# Fitting a Nanobody to the Helix and Strand of a UPF0033 Domain

A site that combines a helix with an exposed strand poses two chemical problems at once. A binder must fit around protruding side chains, and it must offer partners to the polar groups that it shields from water. The target here, a UPF0033 domain-containing protein from Nitrososphaerota, presents such a site to a nanobody of 126 residues.

Target sequence: MSEPEKTLDVRGLYCPSPAMQTVVELSKMQVGQTLLVLADDPAAEDDISDLCRTRGHELVELKKNGTDLEFTIKKIK

Starting nanobody: EVQLVESGGGVVQPGGSLRLSCAASGFTISDNAMYWYRQAAGIERELIASILPDDYAVYVDSVKGRFTISRDNSENTMYLQMNSLRAEDTGLYYCAKFPPIEDEETGRVRFGSMVWGQGTLVTVSS

Folding the sequences together gives this model.
Amino acid sequence: MSEPEKTLDVRGLYCPSPAMQTVVELSKMQVGQTLLVLADDPAAEDDISDLCRTRGHELVELKKNGTDLEFTIKKIK
Amino acid sequence: EVQLVESGGGVVQPGGSLRLSCAASGFTISDNAMYWYRQAAGIERELIASILPDDYAVYVDSVKGRFTISRDNSENTMYLQMNSLRAEDTGLYYCAKFPPIEDEETGRVRFGSMVWGQGTLVTVSS
């Protein structure tokens, strides 16, 4: 329905950087806004999913295309 | 211009302590994920600790419980407190960050190559 307010491209970065940069970007956003995160480190799947859970953000969707990962995250708090 | 300057390295006996500093200029430490890396002779640089703007820190297993990363935002400086030092901690210690690149038209953020300081040498020997 609505497009993500921001896109964060962390492809080429390795654990823990994709997750760390995702937290940094979310900290700059307003509650209710949506962040699209592009990653290709296999560890990022668990790292970013875990950060959404522990930080209380909604992982709206995770798409996988080979090694490419695409997270749609909604800032809750 | 983004610059990072490490200091506080030295020679210390096993079991000793050192506190490293990373002075930043050209950007605000509190807005960034920051990293400490180290490099022993003949080995690739390895990540040892990282810290987020809200002071959340992540450590590799080999330093957990011995090293503490922190920062002083008023001084724009990051620290690494190293306790219970061991011979295998010997190496050149770097602070680092990924510089963000934002496309003003789309708002898309990506990252360039890591920016490093010059390093500060830590030698742990009896």

All structures and outcomes are computed rather than measured, with each effect inferred by comparing predicted interfaces. Residues are numbered sequentially along each chain, not by an antibody scheme. Each variant is compared with the parent sequence, meaning the best design up to that point.

In the starting complex, the binder's CDR1 and CDR2 meet the target's helical surface, where binder Y35 hydrogen-bonds to target S17 and Q21. CDR3 pairs with the target strand at T7 and D9, and binder F111 rests against target L8, V10, L13 and Q21.

## Around the helix

Relative to the parent sequence, F98R makes the predicted interaction with the target weaker. In CDR3, F98 lies against target L13 and S17, whereas arginine keeps only the L13 contact. A likely cost is the placement of a charged group beside a nonpolar side chain, with no acidic partner to compensate. F98 is retained.

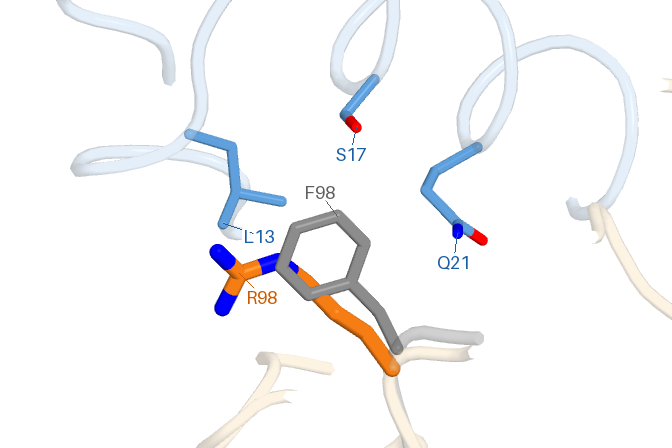
F98R near target L13, S17 and Q21, with the old side chain in gray, the new one in orange and target residues in blue. In every panel, a dashed line is a polar contact in that particular model; the text counts only contacts that most of the models share.

Following D31N, the nanobody is expected to bind about as strongly as before. This CDR1 aspartate only grazes target V24 and K28, and asparagine grazes V24 alone. The negative charge seems too peripheral to gain much from the target lysine, and the parent sequence stands.

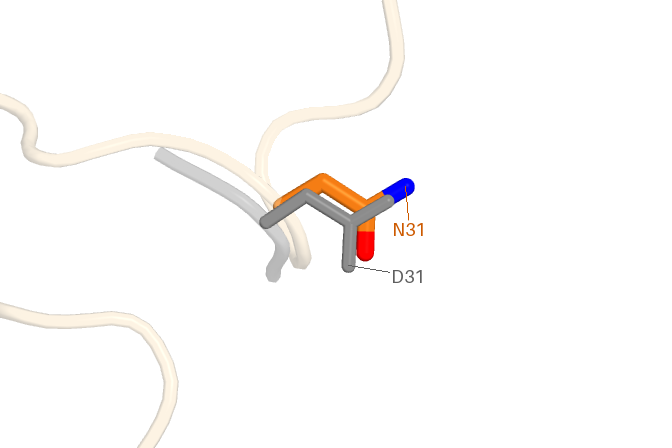
D31N, with no target residue close enough to be drawn.

## The exposed strand

The next variant carries R108Y, and the computed verdict is that it stabilizes binding. Binder R108 touches target T7 and forms a salt bridge with D9, but it also sits near the positive charge of target R11. Tyrosine lies against T7 and D9 and hydrogen-bonds to both D9 and R11. A neutral, polar ring plausibly suits this mixed-charge patch because it engages both charges and repels neither.

Elsewhere, binder G107 gains a backbone hydrogen bond with target T7, and binder E102 gains a salt bridge with target K28 while approaching the like charge of E25. R108Y is carried forward.

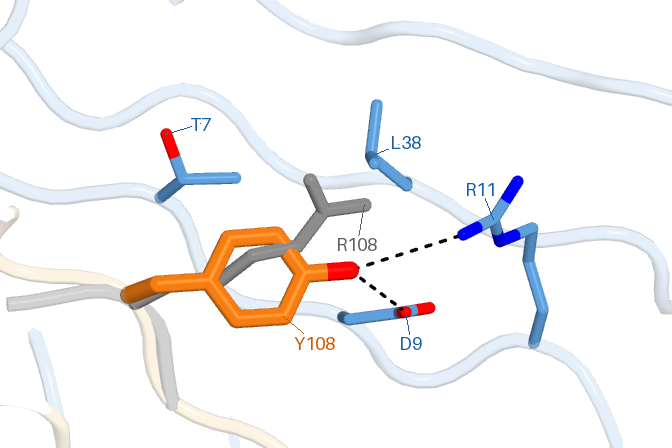
R108Y with target T7, D9, R11 and L38.

The model suggests that G107N has little effect on recognition of the target. Asparagine preserves the backbone bond to target T7 and adds a hydrogen bond to the backbone of E5. Binder V109 and R110 also pick up contacts with target K6 and D9, respectively. These additions bring no clear benefit, perhaps because the new hydrogen bond merely replaces one to water. Glycine stays.

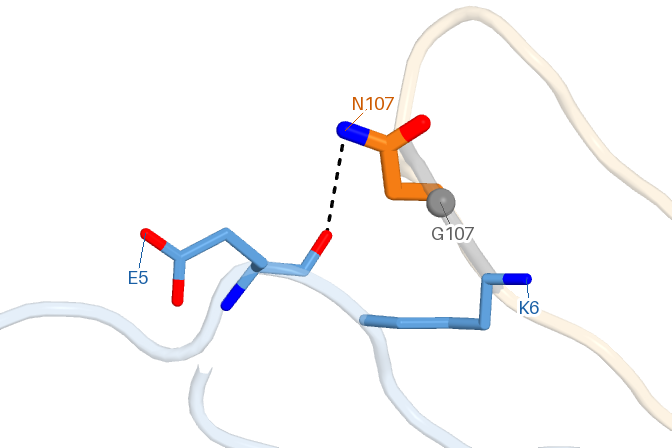
G107N beside target E5 and K6.

## The CDR2 face and the CDR3 strand

Predicted binding strength for the L52F variant is lower than for the parent sequence. Both leucine and phenylalanine at this CDR2 position contact target M20 and V23. With the ring present, binder A33, Y35 and S50 gain contacts with M20, but Y35 loses its hydrogen bond to target Q21. The larger side chain may disturb how the helix sits against the binder, and it is not kept.

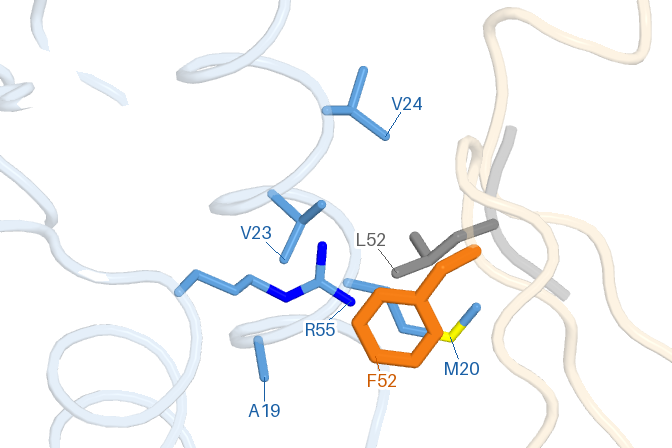
L52F among target A19, M20, V23, V24 and R55.

Here V109Y is examined, and modelled binding is diminished by it. Binder V109 pairs through its backbone with target T7 and D9 while nestling against L8 and E25. Tyrosine keeps all of these and also reaches target K6, yet binder E102 loses both its salt bridge with target K28 and its proximity to E25. The ring may be accommodated only by shifting the surrounding loop. Valine remains.

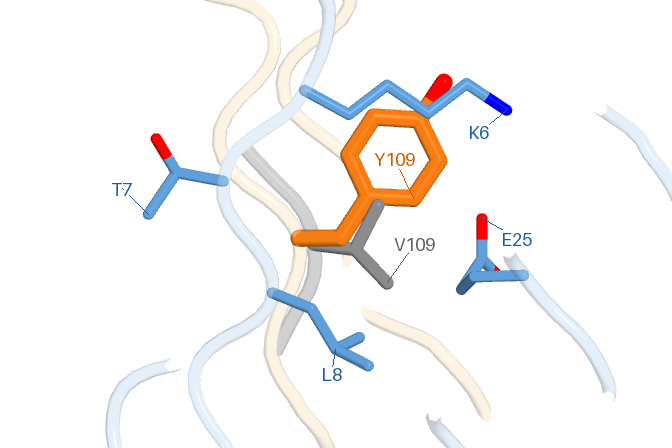
V109Y with target K6, T7, L8 and E25.

Compared with the parent sequence, D54E weakens the computed interaction. The CDR2 aspartate forms a salt bridge with target R55, but glutamate finds no lasting contact. Binder Y35 also loses its hydrogen bond to target S17, and binder P53 its contact with target V24. Since the charge is unchanged, the extra methylene group probably spoils the local geometry. D54 is kept.

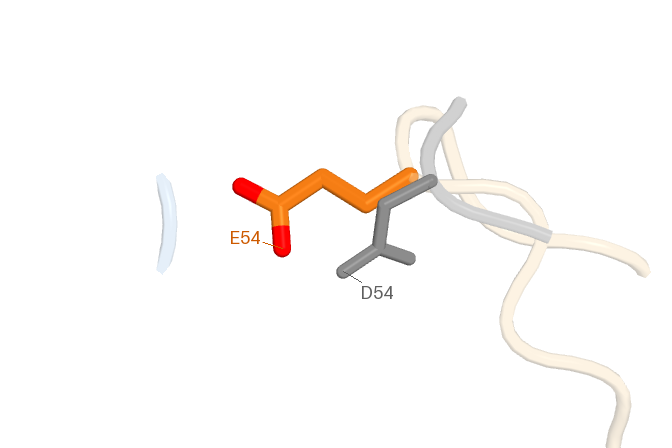
D54E with the old binder laid onto the new pose and no target residue near enough to be drawn.

Following V109A, the nanobody is predicted to bind more weakly. Alanine maintains the backbone pairing with target T7 and D9 but no longer reaches L8 or E25. Binder Y108 also loses its hydrogen bond to target R11, although binder R110 gains a contact with D9. The pairing appears to need support from side-chain packing, and the parent sequence keeps valine.

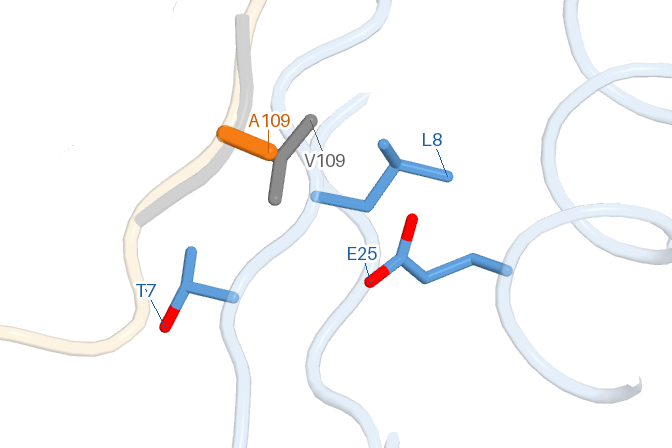
V109A with target T7, L8 and E25.

For the G107H variant, the computed verdict is roughly neutral for binding. Histidine makes the same backbone hydrogen bond to target T7 as glycine and adds nothing further. Together with G107N, this suggests that position 107 contributes mainly through its backbone. The substitution is not adopted.

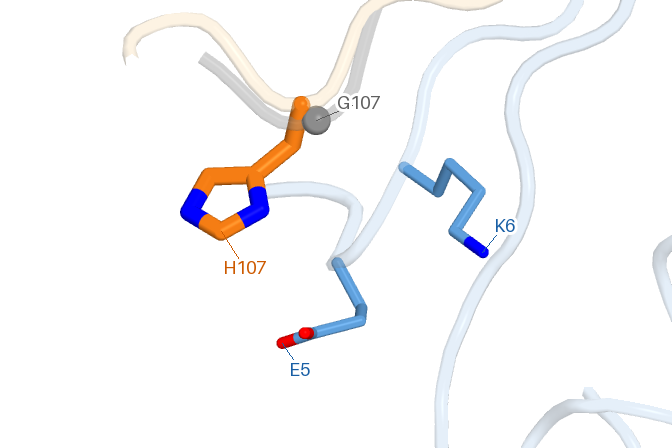
G107H beside target E5 and K6.

The model suggests that V109N greatly hinders recognition of the target. Where valine supplies backbone pairing and contacts with target L8 and E25, the asparagine variant cannot be placed reliably at all, so no particular lost contact can be blamed. In general, asparagine favors extended strands less than valine does and makes a poor neighbor for leucine. It is set aside.

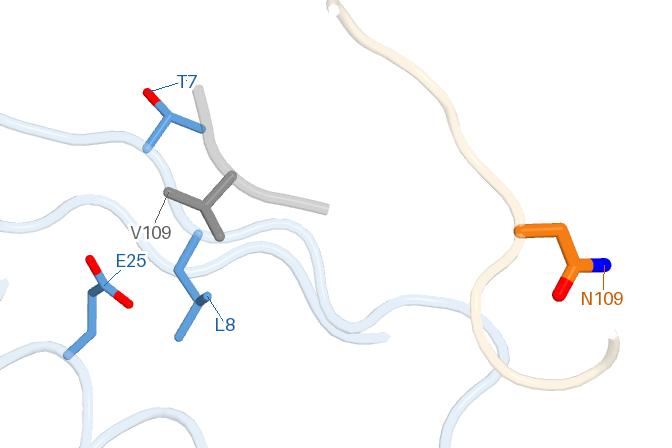
The V109N variant laid onto the earlier design's pose, with target T7, L8 and E25.

Computed binding strength for the V109T variant is far lower than for the parent sequence. Threonine has nearly the shape of valine and keeps the backbone pairing and the contact with target L8, though not that with E25. Binder G107 loses its bond to target T7, and binder E102 moves out of range of target K28 and E25. New contacts from binder Y108 to target L38 and binder R110 to target D9 do not compensate.

Both polar replacements at position 109 thus fare worse than the smaller alanine or the larger tyrosine. One inference is that a polar group close to the backbone is especially costly here. V109 stays.

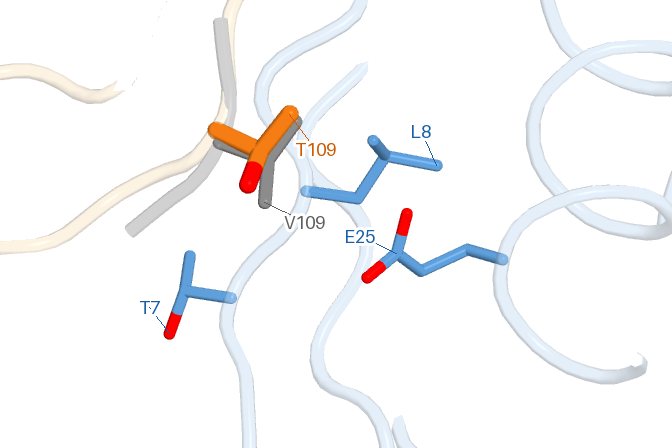
V109T with target T7, L8 and E25.

## The helix and its preceding loop

When F98L is examined, predicted binding is enhanced. Binder F98 contacts target L13 and S17, whereas leucine contacts only L13. Arginine at this position has that same single partner and the opposite outcome, so the contacts alone do not explain the gain. Leucine may offer L13 a nonpolar surface that fits more easily than a rigid ring. F98L joins R108Y in the parent sequence.

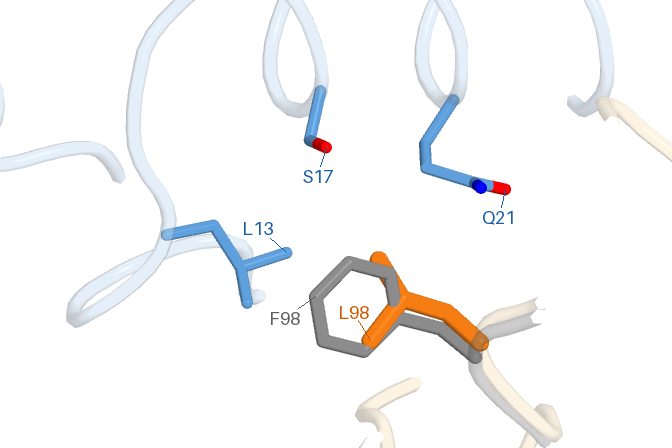
F98L near target L13, S17 and Q21.

Relative to this parent sequence, L52A makes the modelled interaction stronger. Alanine keeps the contact with target V23 and gives up M20, which now meets binder A33, Y35 and S50. Those same contacts appear with L52F, so they cannot be the whole explanation. Alanine, however, gains them without losing the bond from Y35 to target Q21, which suggests that a small residue lets the helix settle without crowding. L52A is carried forward.

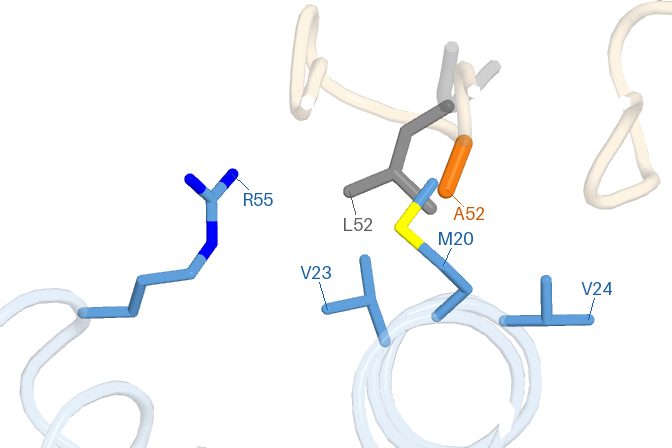
L52A among target M20, V23, V24 and R55.

## Neighboring positions in CDR3 and CDR2

Following Y108P, the nanobody is expected to bind more weakly. In the current parent sequence, Y108 lies against target T7 and D9 and hydrogen-bonds to D9. Proline retains only the T7 contact. The backbone bond from binder G107 to T7 also disappears, as do the charge interactions of binder E102 with target K28 and E25. Proline lacks the reach and hydroxyl group of tyrosine, and its constrained backbone may distort the loop. Y108 remains.

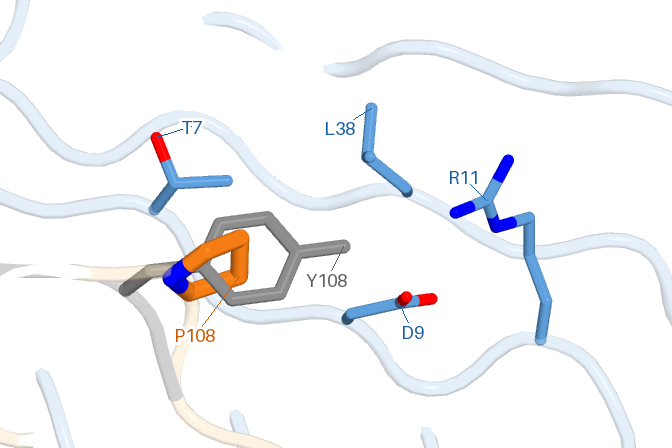
Y108P with target T7, D9, R11 and L38.

Predicted binding strength for the Y56F variant seems level with that of the parent sequence. Either ring at this CDR2 position rests against target M20, V23 and R55, implying that the hydroxyl group adds little. Tyrosine is left in place.

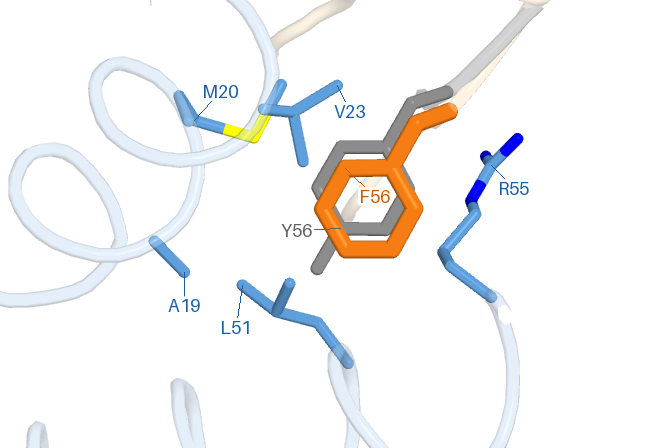
Y56F among target A19, M20, V23, L51 and R55.

Here I51T is examined, and computed binding is essentially unaffected. Isoleucine and threonine alike only brush target M20, so this CDR2 position probably has too little contact for its polarity to matter. The parent sequence is unchanged.

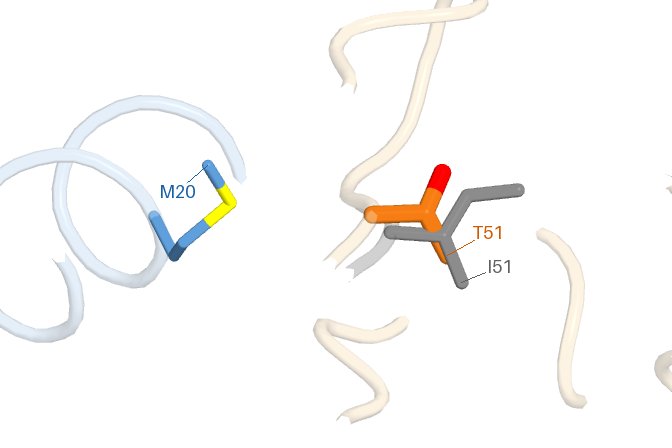
I51T near target M20.

## The whole interface

The best design combines L52A, F98L and R108Y. It is predicted to bind far better than the starting nanobody, and its interface is modelled with confidence.

Final sequence: EVQLVESGGGVVQPGGSLRLSCAASGFTISDNAMYWYRQAAGIERELIASIAPDDYAVYVDSVKGRFTISRDNSENTMYLQMNSLRAEDTGLYYCAKLPPIEDEETGYVRFGSMVWGQGTLVTVSS

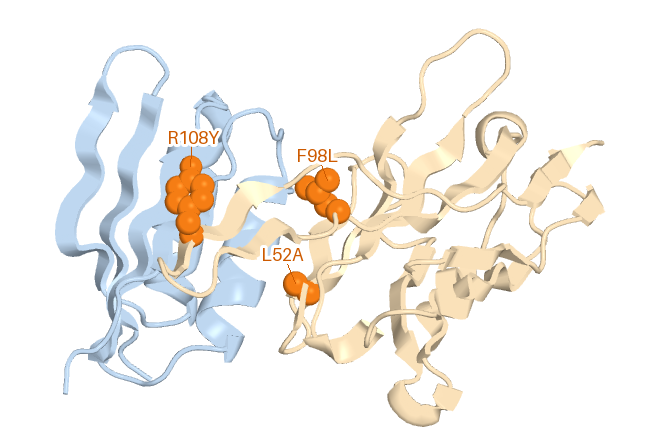
The final complex, with the target in pale blue, the binder in pale orange and side chains that differ from the start as orange spheres.

Along the target strand, the predictions favor backbone pairing through binder positions 107 and 109. Position 107 tolerates different side chains, but valine outperforms every alternative tried at 109. Tyrosine at 108 suits the mixed charges of target D9 and R11. Around the helix, the predictions favor a small residue at binder 52, a medium-sized nonpolar one at 98 and aspartate at 54, although the final D54 meets target R55 through a backbone hydrogen bond in place of the earlier salt bridge. Tyrosine or phenylalanine serves at 56. Binder Y35 and F111 make extensive contacts in both the starting and final complexes, but neither is tested by substitution.

The predictions disfavor positive charge at binder 98 or 108, extra bulk at 52, a longer acid at 54 and proline at 108. Above all, they argue against a small polar side chain at 109, next to target L8.